Substitutions in a minibinder against a Sphingobacterium DUF2383 domain-containing protein

The starting design is a helical minibinder of 90 residues that lays its first and third helices against a DUF2383 domain-containing protein from Sphingobacterium, with further contacts from its fourth helix. All structures and effects on binding are a prediction model's plausible estimates, not measurements.

Target sequence: MKTLSDKDAELIHALIMINNDRIESYTQMITALNSEKDADLISLLEKLGQQSQQFKSQLAPFIDQASDNKGGSHTLRGKLYTKWTEQQIRMYNEGRESVLLACRKEEELVKSVYTEVLNNVEGIDEKIVEMIQSQLKIQRVAREALEDLLNT

Starting design: DEELEEKFEELLEELAKLMRKAIKIDPDDEADDEMVEKAVKNGEDVVKFLRKLDMPEDMIDQVERYYLRAAFFMNSDEAMDRLKEVFKKV

In silico complex, binder last:
């Protein structure tokens, strides 16, 4: 039986949301990078996005997830959403080092959210705690890989 | 229509300038309270604009997470608590 308190469910939802945000950010970064010159960073970001998809899949069974709002039934609304999306991609157009600094910031946020969750869950199934701890440990490897690219 | 698109783009550009600065901040630096306040205020202006136009809540939530991420990148002590409030929106 996979039953969570309301507070624990909110904490698990936060992990899903931060992984969604991570996937979006890295997809935007990949779009902004040069496929020839930045192949190493692009490969890493693709791997990290796939890790976040896997983490979400491991977390999803324990909570109900909100439905996507598809929006865009009105022309103006579609145009504003497109401008928001385009601005997010343009933020990463300042080159490889700027993208790497952004990745470092994103990974620190992910670490902080996971740490906050682990410090605040109460009475949760030990299997779920072990899963969250495993995800955090895997993310440490990701941060080390990003630091290696920053130092080269 | 074009006026609204231009206004939106202006609001987004100001917020993006603040995020670009946030990305470059040393995590060991103390928070610059004025810069954090600017990021939150500019982000709230974007949210207000979207709410006046009855935009979907998922887009508004994305903007809220974005400017709170900027505050976190600026070393704001409060950023995590405020992000938790946004994450409650299920």
């Amino acid at each position: 039986m996979k039953t969570l308190s309301d507070k624990d469910a909110e904490l698990i939802h936060a992990l899903i949301m931060i992984n969604n945000d991570r996937i979006e950010s890295y997809t935007q970064m990949i779009t902004a990078l040069n496929s020839e010159k930045d192949a190493d960073l692009i490969s890493l970001l693709e791997k990290l996005g796939q890790q976040s998809q896997q983490f979400k899949s491991q977390l999803a069974p324990f909570i109900d997830q909100a439905s996507d709002n598809k929006g865009g039934s009105h022309t103006l609304r579609g145009k504003l959403y497109t401008k928001w999306t385009e601005q997010q991609i343009r933020m990463y157009n300042e080159g490889r080092e700027s993208v790497l600094l952004a990745c470092r910031k994103e990974e620190e946020l992910v670490k902080s959210v996971y740490t906050e969750v682990l410090n605040n869950v109460e009475g949760i199934d030990e299997k779920i705690v072990e899963m969250i701890q495993s995800q955090l440990k895997i993310q440490r490897v990701a941060r080390e890989a990003l630091e290696d690219l920053l130092n080269t | 229509d074009e006026e609204l698109e231009e206004k939106f783009e202006e609001l987004l550009e100001e917020l993006a300038k603040l995020m670009r600065k946030a990305i470059k901040i040393d995590p060991d630096d103390e928070a610059d309270d004025e810069m954090v306040e600017k990021a939150v205020k500019n982000g709230e202006d974007v949210v207000k604009f979207l709410r006046k136009l009855d935009m979907p809540e998922d887009m508004i939530d994305q903007v809220e997470r974005y400017y709170l991420r900027a505050a976190f990148f600026m070393n704001s002590d409060e950023a995590m608590d405020r992000l938790k409030e946004v994450f409650k929106k299920v």

Binder F8, L12, M59, V63 and Y66 gather around target W84, while binder M19 and I23 cover target M91. Salt bridges flank this nonpolar center. Each mutant is built from and compared with the parent sequence, the best design so far, which changes only where stated. All substitutions are in the binder.

E13S/F87E is flagged for a large predicted loss of affinity. In helix 4, F87 rests on target A14 and M17, whereas glutamate loses M17 and a backbone hydrogen bond to target H13, and sits near the like charge of target D21. Position 13 only grazes target Q87 either way, so lost packing and repulsion at 87 are the likelier cause.

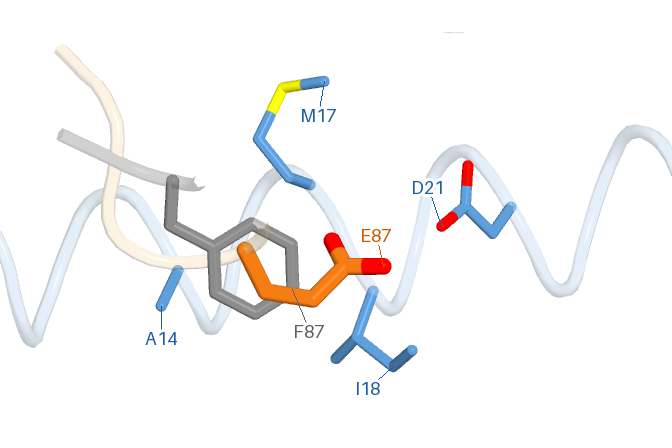
F87E beside target A14, M17, I18 and D21, with the old side chain gray, the new one orange and target residues blue. Here and below, any dashes link polar atoms that lie close in one sampled model; the discussion ignores those that don't recur across predictions.

The change E5V/K88E leaves the modelled hold on the target about the same. In helix 1, valine keeps contact with target K79 and K83 but gives up the salt bridge to K79. Near the binder's C terminus, E88 still touches target E10 despite their like charges. Neither original charge seems essential.

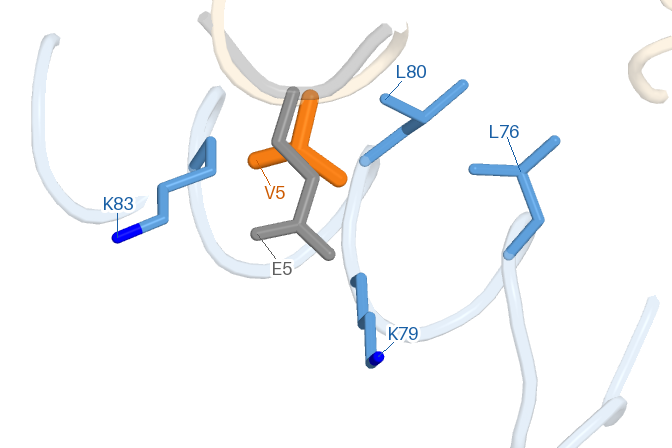
E5V with target L76, K79, L80 and K83.

The predicted affinity of R65K/F73Y trails that of the parent sequence. In helix 3, lysine bridges to target D21 and E24 but lacks arginine's packing against D21. Tyrosine keeps target K105 and loses E106, while binder F72 parts from target E108 and S112. Added salt bridges apparently fail to repay the lost packing.

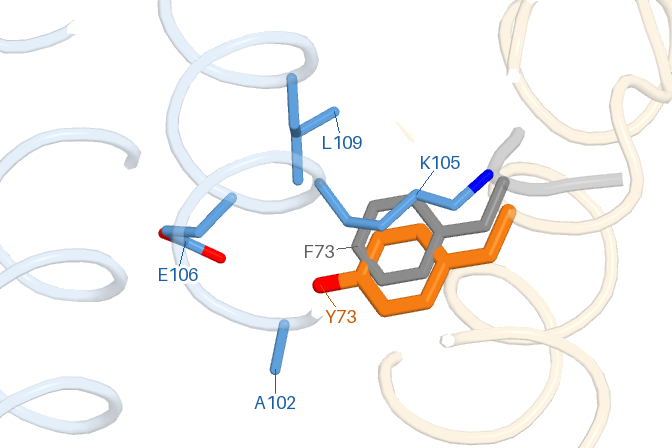
F73Y with target A102, K105, E106 and L109.

With L12I/L15F in place, the binder is predicted to outperform the parent sequence. In helix 1, isoleucine retains target W84 and Q87 and adds K83. Position 15, previously without a steady contact, now reaches target W84 and M91, and binder A16 engages target R90 and M91. Fuller packing along this helix plausibly helps, though neither substitution is tested alone. Both are carried forward.

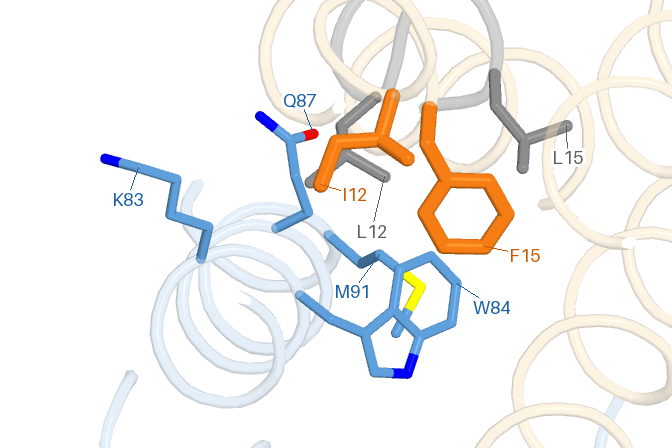
L12I and L15F with target K83, W84, Q87 and M91.

What Y66Q/F73V does, in essence, is leave predicted binding as it was. Glutamine stays against target W84 but loses tyrosine's contact with M91 and hydrogen bond to S25. Valine preserves both the packing and the backbone hydrogen bond with target K105, suggesting that neither aromatic ring is required.

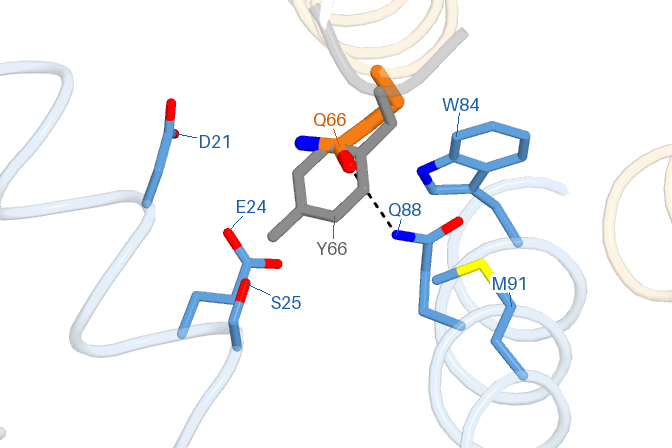
Y66Q with target D21, E24, S25, W84, Q88 and M91.

Relative to the parent sequence, F15L/Y66H keeps computed affinity at baseline. Both smaller side chains touch target W84 and release M91, while binder R69 gains a hydrogen bond to target Y92. Restoring leucine without evident cost hints that the earlier gain does not rest on F15 alone.

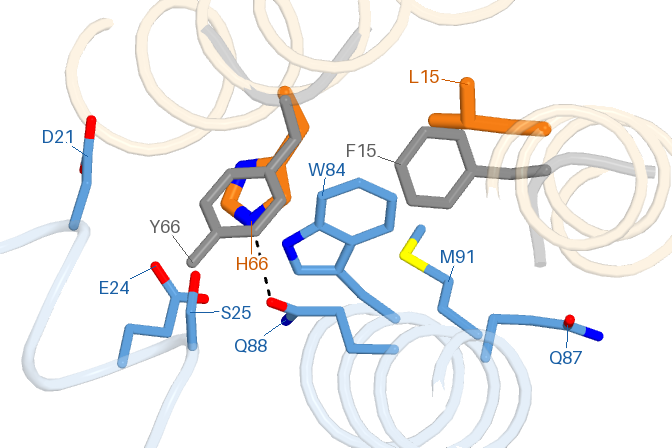
Y66H and F15L with target D21, E24, S25, W84, Q87, Q88 and M91.

E9Q/K88R registers as neutral for predicted affinity. Glutamine in helix 1 forfeits the salt bridge to target K83 and now only brushes it, while arginine lies against target E10 as lysine did. The bridge appears dispensable, although binder E5 may compensate by picking up K83.

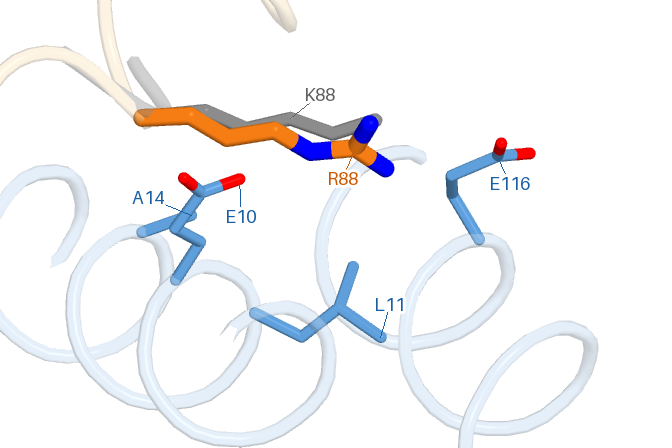
K88R with target E10, L11, A14 and E116.

The change A16Y/F87Y makes the modelled grip neither tighter nor looser. Y16 in helix 1 adds a hydrogen bond to target R90. Y87 keeps the ring's contacts with target A14, M17, I18 and V113, and trades the backbone bond to H13 for a hydrogen bond to D21. An uncharged ring seems to suit this patch better than glutamate.

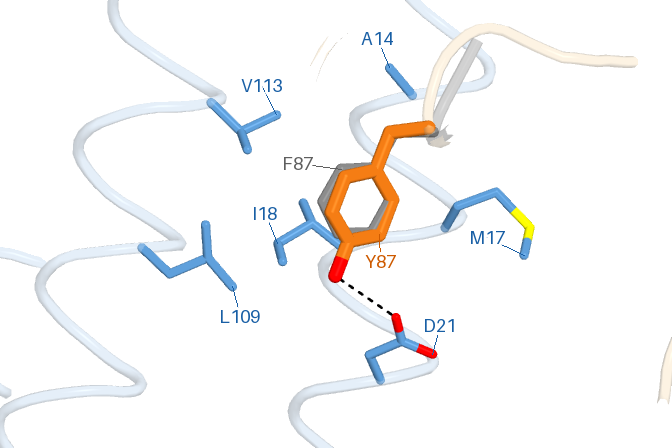
F87Y with target A14, M17, I18, D21, L109 and V113.

The expected affinity of E5V/F15L roughly equals that of the parent sequence. Valine touches target K83 as well as K79, while leucine loses steady contact with target W84 and M91. New contacts elsewhere, including binder I23 against target M91, may offset that loss.

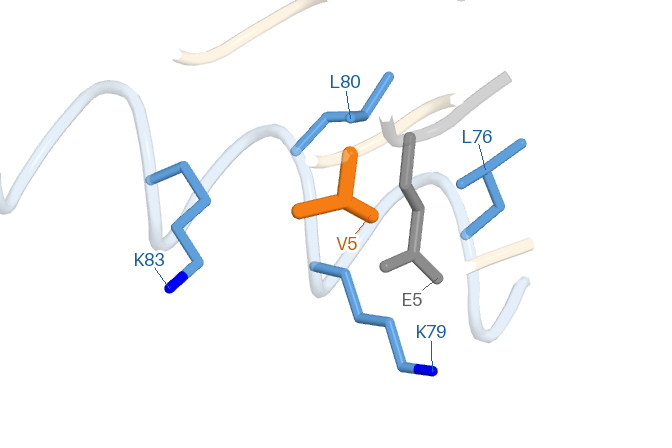
E5V with target L76, K79, L80 and K83.

With E9W/Y66E in place, the binder is predicted to fall far short of the parent sequence. No reliable pose emerges, so only the old contacts offer clues. Tryptophan replaces a salt bridge to target K83 with a bulky ring, and glutamate puts charge where Y66 lay against target W84 and M91. Since milder replacements are tolerated at both sites, bulk at 9 or charge at 66 may be responsible.

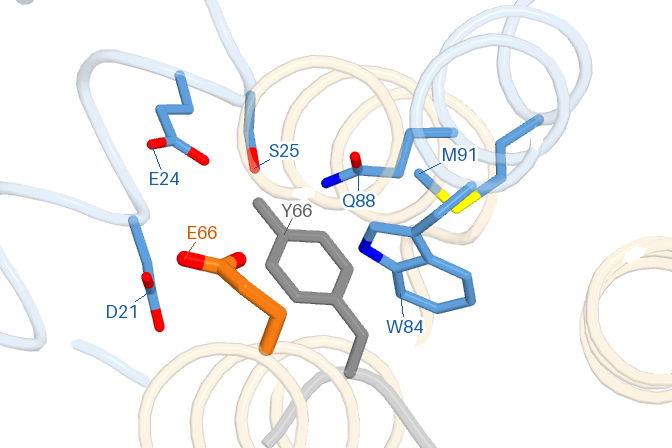
Y66E, laid onto the earlier design's pose, with target D21, E24, S25, W84, Q88 and M91.

The effect of R65F/R69Y is to reduce predicted binding sharply, leaving the binder's placement uncertain. In the parent sequence, both arginines pair with target D21, and R69 also pairs with target E106. Aromatic rings cannot form these salt bridges, which suggests that this acidic patch needs positive partners on helix 3.

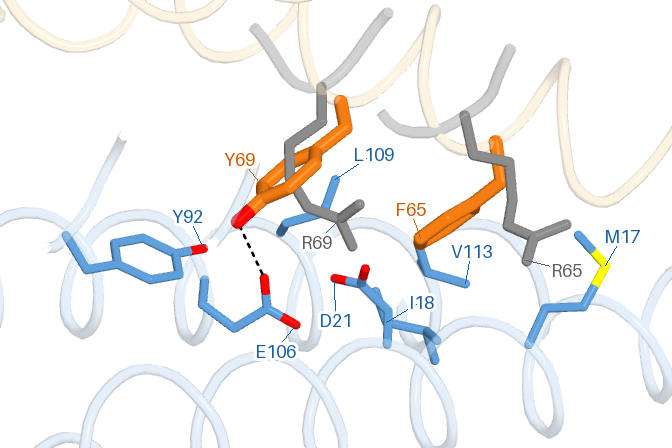
R69Y and R65F with target M17, I18, D21, Y92, E106, L109 and V113.

Against the parent sequence, E5D/P56W holds computed affinity level. Aspartate touches target K83 instead of K79. In the loop before helix 3, tryptophan keeps proline's contact with target R77 and adds K70 and Y81, but this extra coverage brings no evident net benefit.

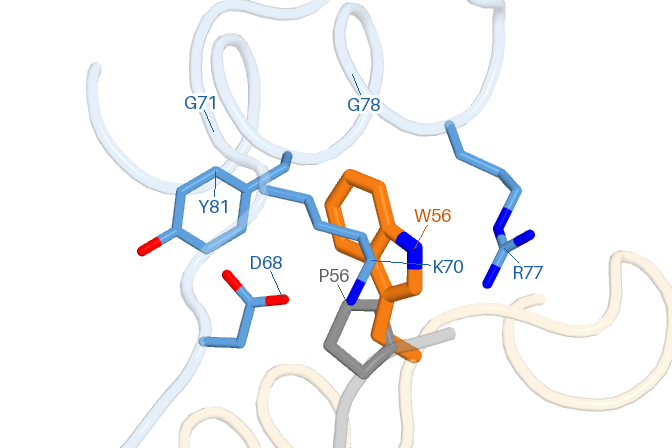
P56W with target D68, K70, G71, R77, G78 and Y81.

A22H/I23L is flagged for a steep drop in predicted affinity, with no dependable pose. Near the end of helix 1, A22 scarcely reaches target K105, while I23 nestles against target Y92, L101 and A102. Histidine may crowd this corner, or leucine's different branching may fit it poorly; the two effects cannot be separated.

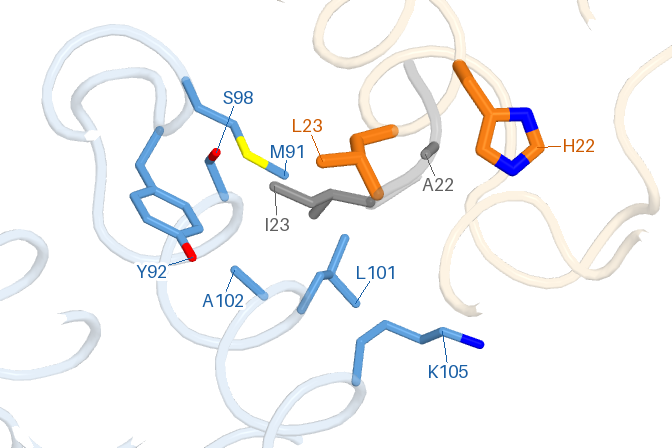
I23L and A22H with target M91, Y92, S98, L101, A102 and K105.

The change M59V/F73K makes the modelled hold much looser. In helix 3, the shorter valine loses methionine's packing against target L80 and Y81, and binder F8 comes away from target W84. Lysine keeps the contacts with target K105 and adds a salt bridge to E106. Lost nonpolar packing is a plausible cause, though a positive charge beside K105 could contribute.

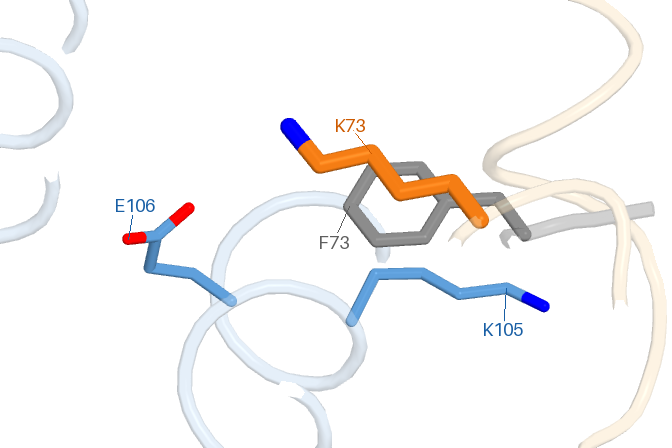
F73K with target K105 and E106.

The predicted affinity of E9W/D58N lags far behind that of the parent sequence, and the complex cannot be modelled with confidence. D58 in helix 3 only skims target N69, whereas E9 packs and pairs with target K83. E9W now appears in two heavy losses, so its bulk is the main suspect, although it is never tested alone.

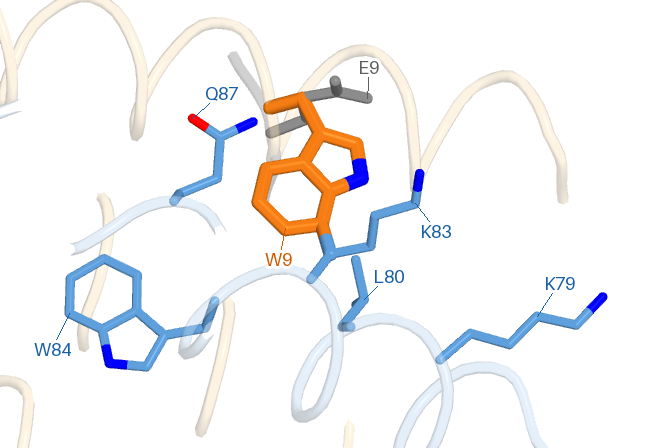
E9W with target K79, L80, K83, W84 and Q87.

With V63I/R69K in place, the binder is predicted to surpass the parent sequence. In helix 3, isoleucine offers target W84 a slightly larger nonpolar surface. Lysine keeps the salt bridge to target E106 and contact with L109, and exchanges the D21 bridge for a hydrogen bond to S25. Either may improve the fit, despite hydrogen bonds lost by binder Q62 and Y66. Both are carried forward.

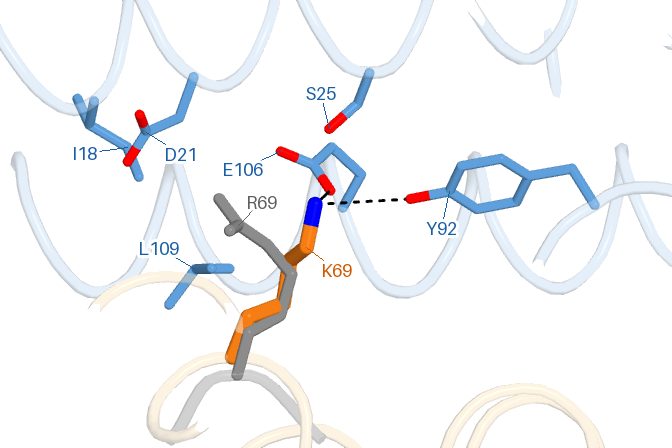
R69K with target I18, D21, S25, Y92, E106 and L109.

E9D/M59F essentially leaves expected binding unchanged. Aspartate preserves the salt bridge to target K83 and avoids glutamate's closeness to target E86. Phenylalanine keeps target L80 and Y81 while trading R77 for W84. Each appears to fill its predecessor's role.

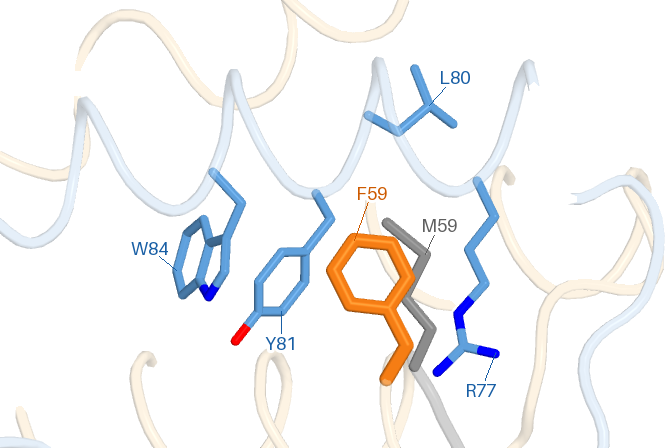
M59F with target R77, L80, Y81 and W84.

The best design overall carries L12I/L15F/V63I/R69K. Its interface is confidently modelled, and it is predicted to bind far better than the starting design.

Final design: DEELEEKFEELIEEFAKLMRKAIKIDPDDEADDEMVEKAVKNGEDVVKFLRKLDMPEDMIDQIERYYLKAAFFMNSDEAMDRLKEVFKKV

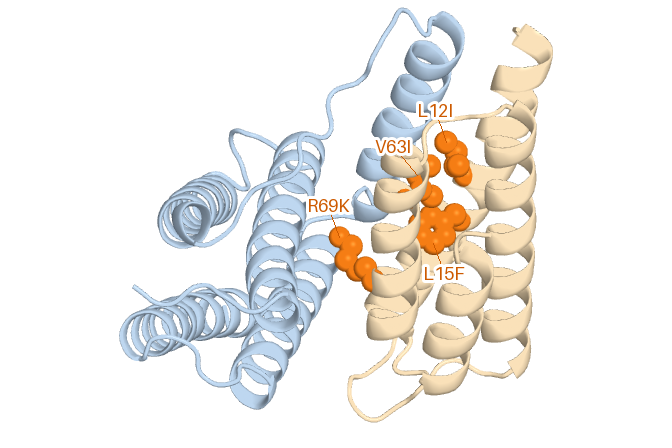
The whole final complex, with the target pale blue, the binder pale orange and side chains that differ from the start as orange spheres.

For this target, the predictions favor nonpolar packing around its L80, W84 and M91, supplied by binder F8, I12, F15, M19 and I63, with methionine or phenylalanine at 59. They also favor keeping the A22 and I23 pair, and positive side chains at 65 and 69 facing target D21 and E106, with arginine and lysine respectively the best combination tried. Binder R20 and K24 pair with target E94 but are untested. Binder positions 5 and 88 accept varied side chains, 66 accepts glutamine or histidine, and 73 accepts valine. With the caution that every substitution comes paired with another, the predictions disfavor tryptophan at 9, glutamate at 66 or 87, valine at 59, tyrosine or lysine at 73, and aromatic rings in place of the charges at 65 and 69.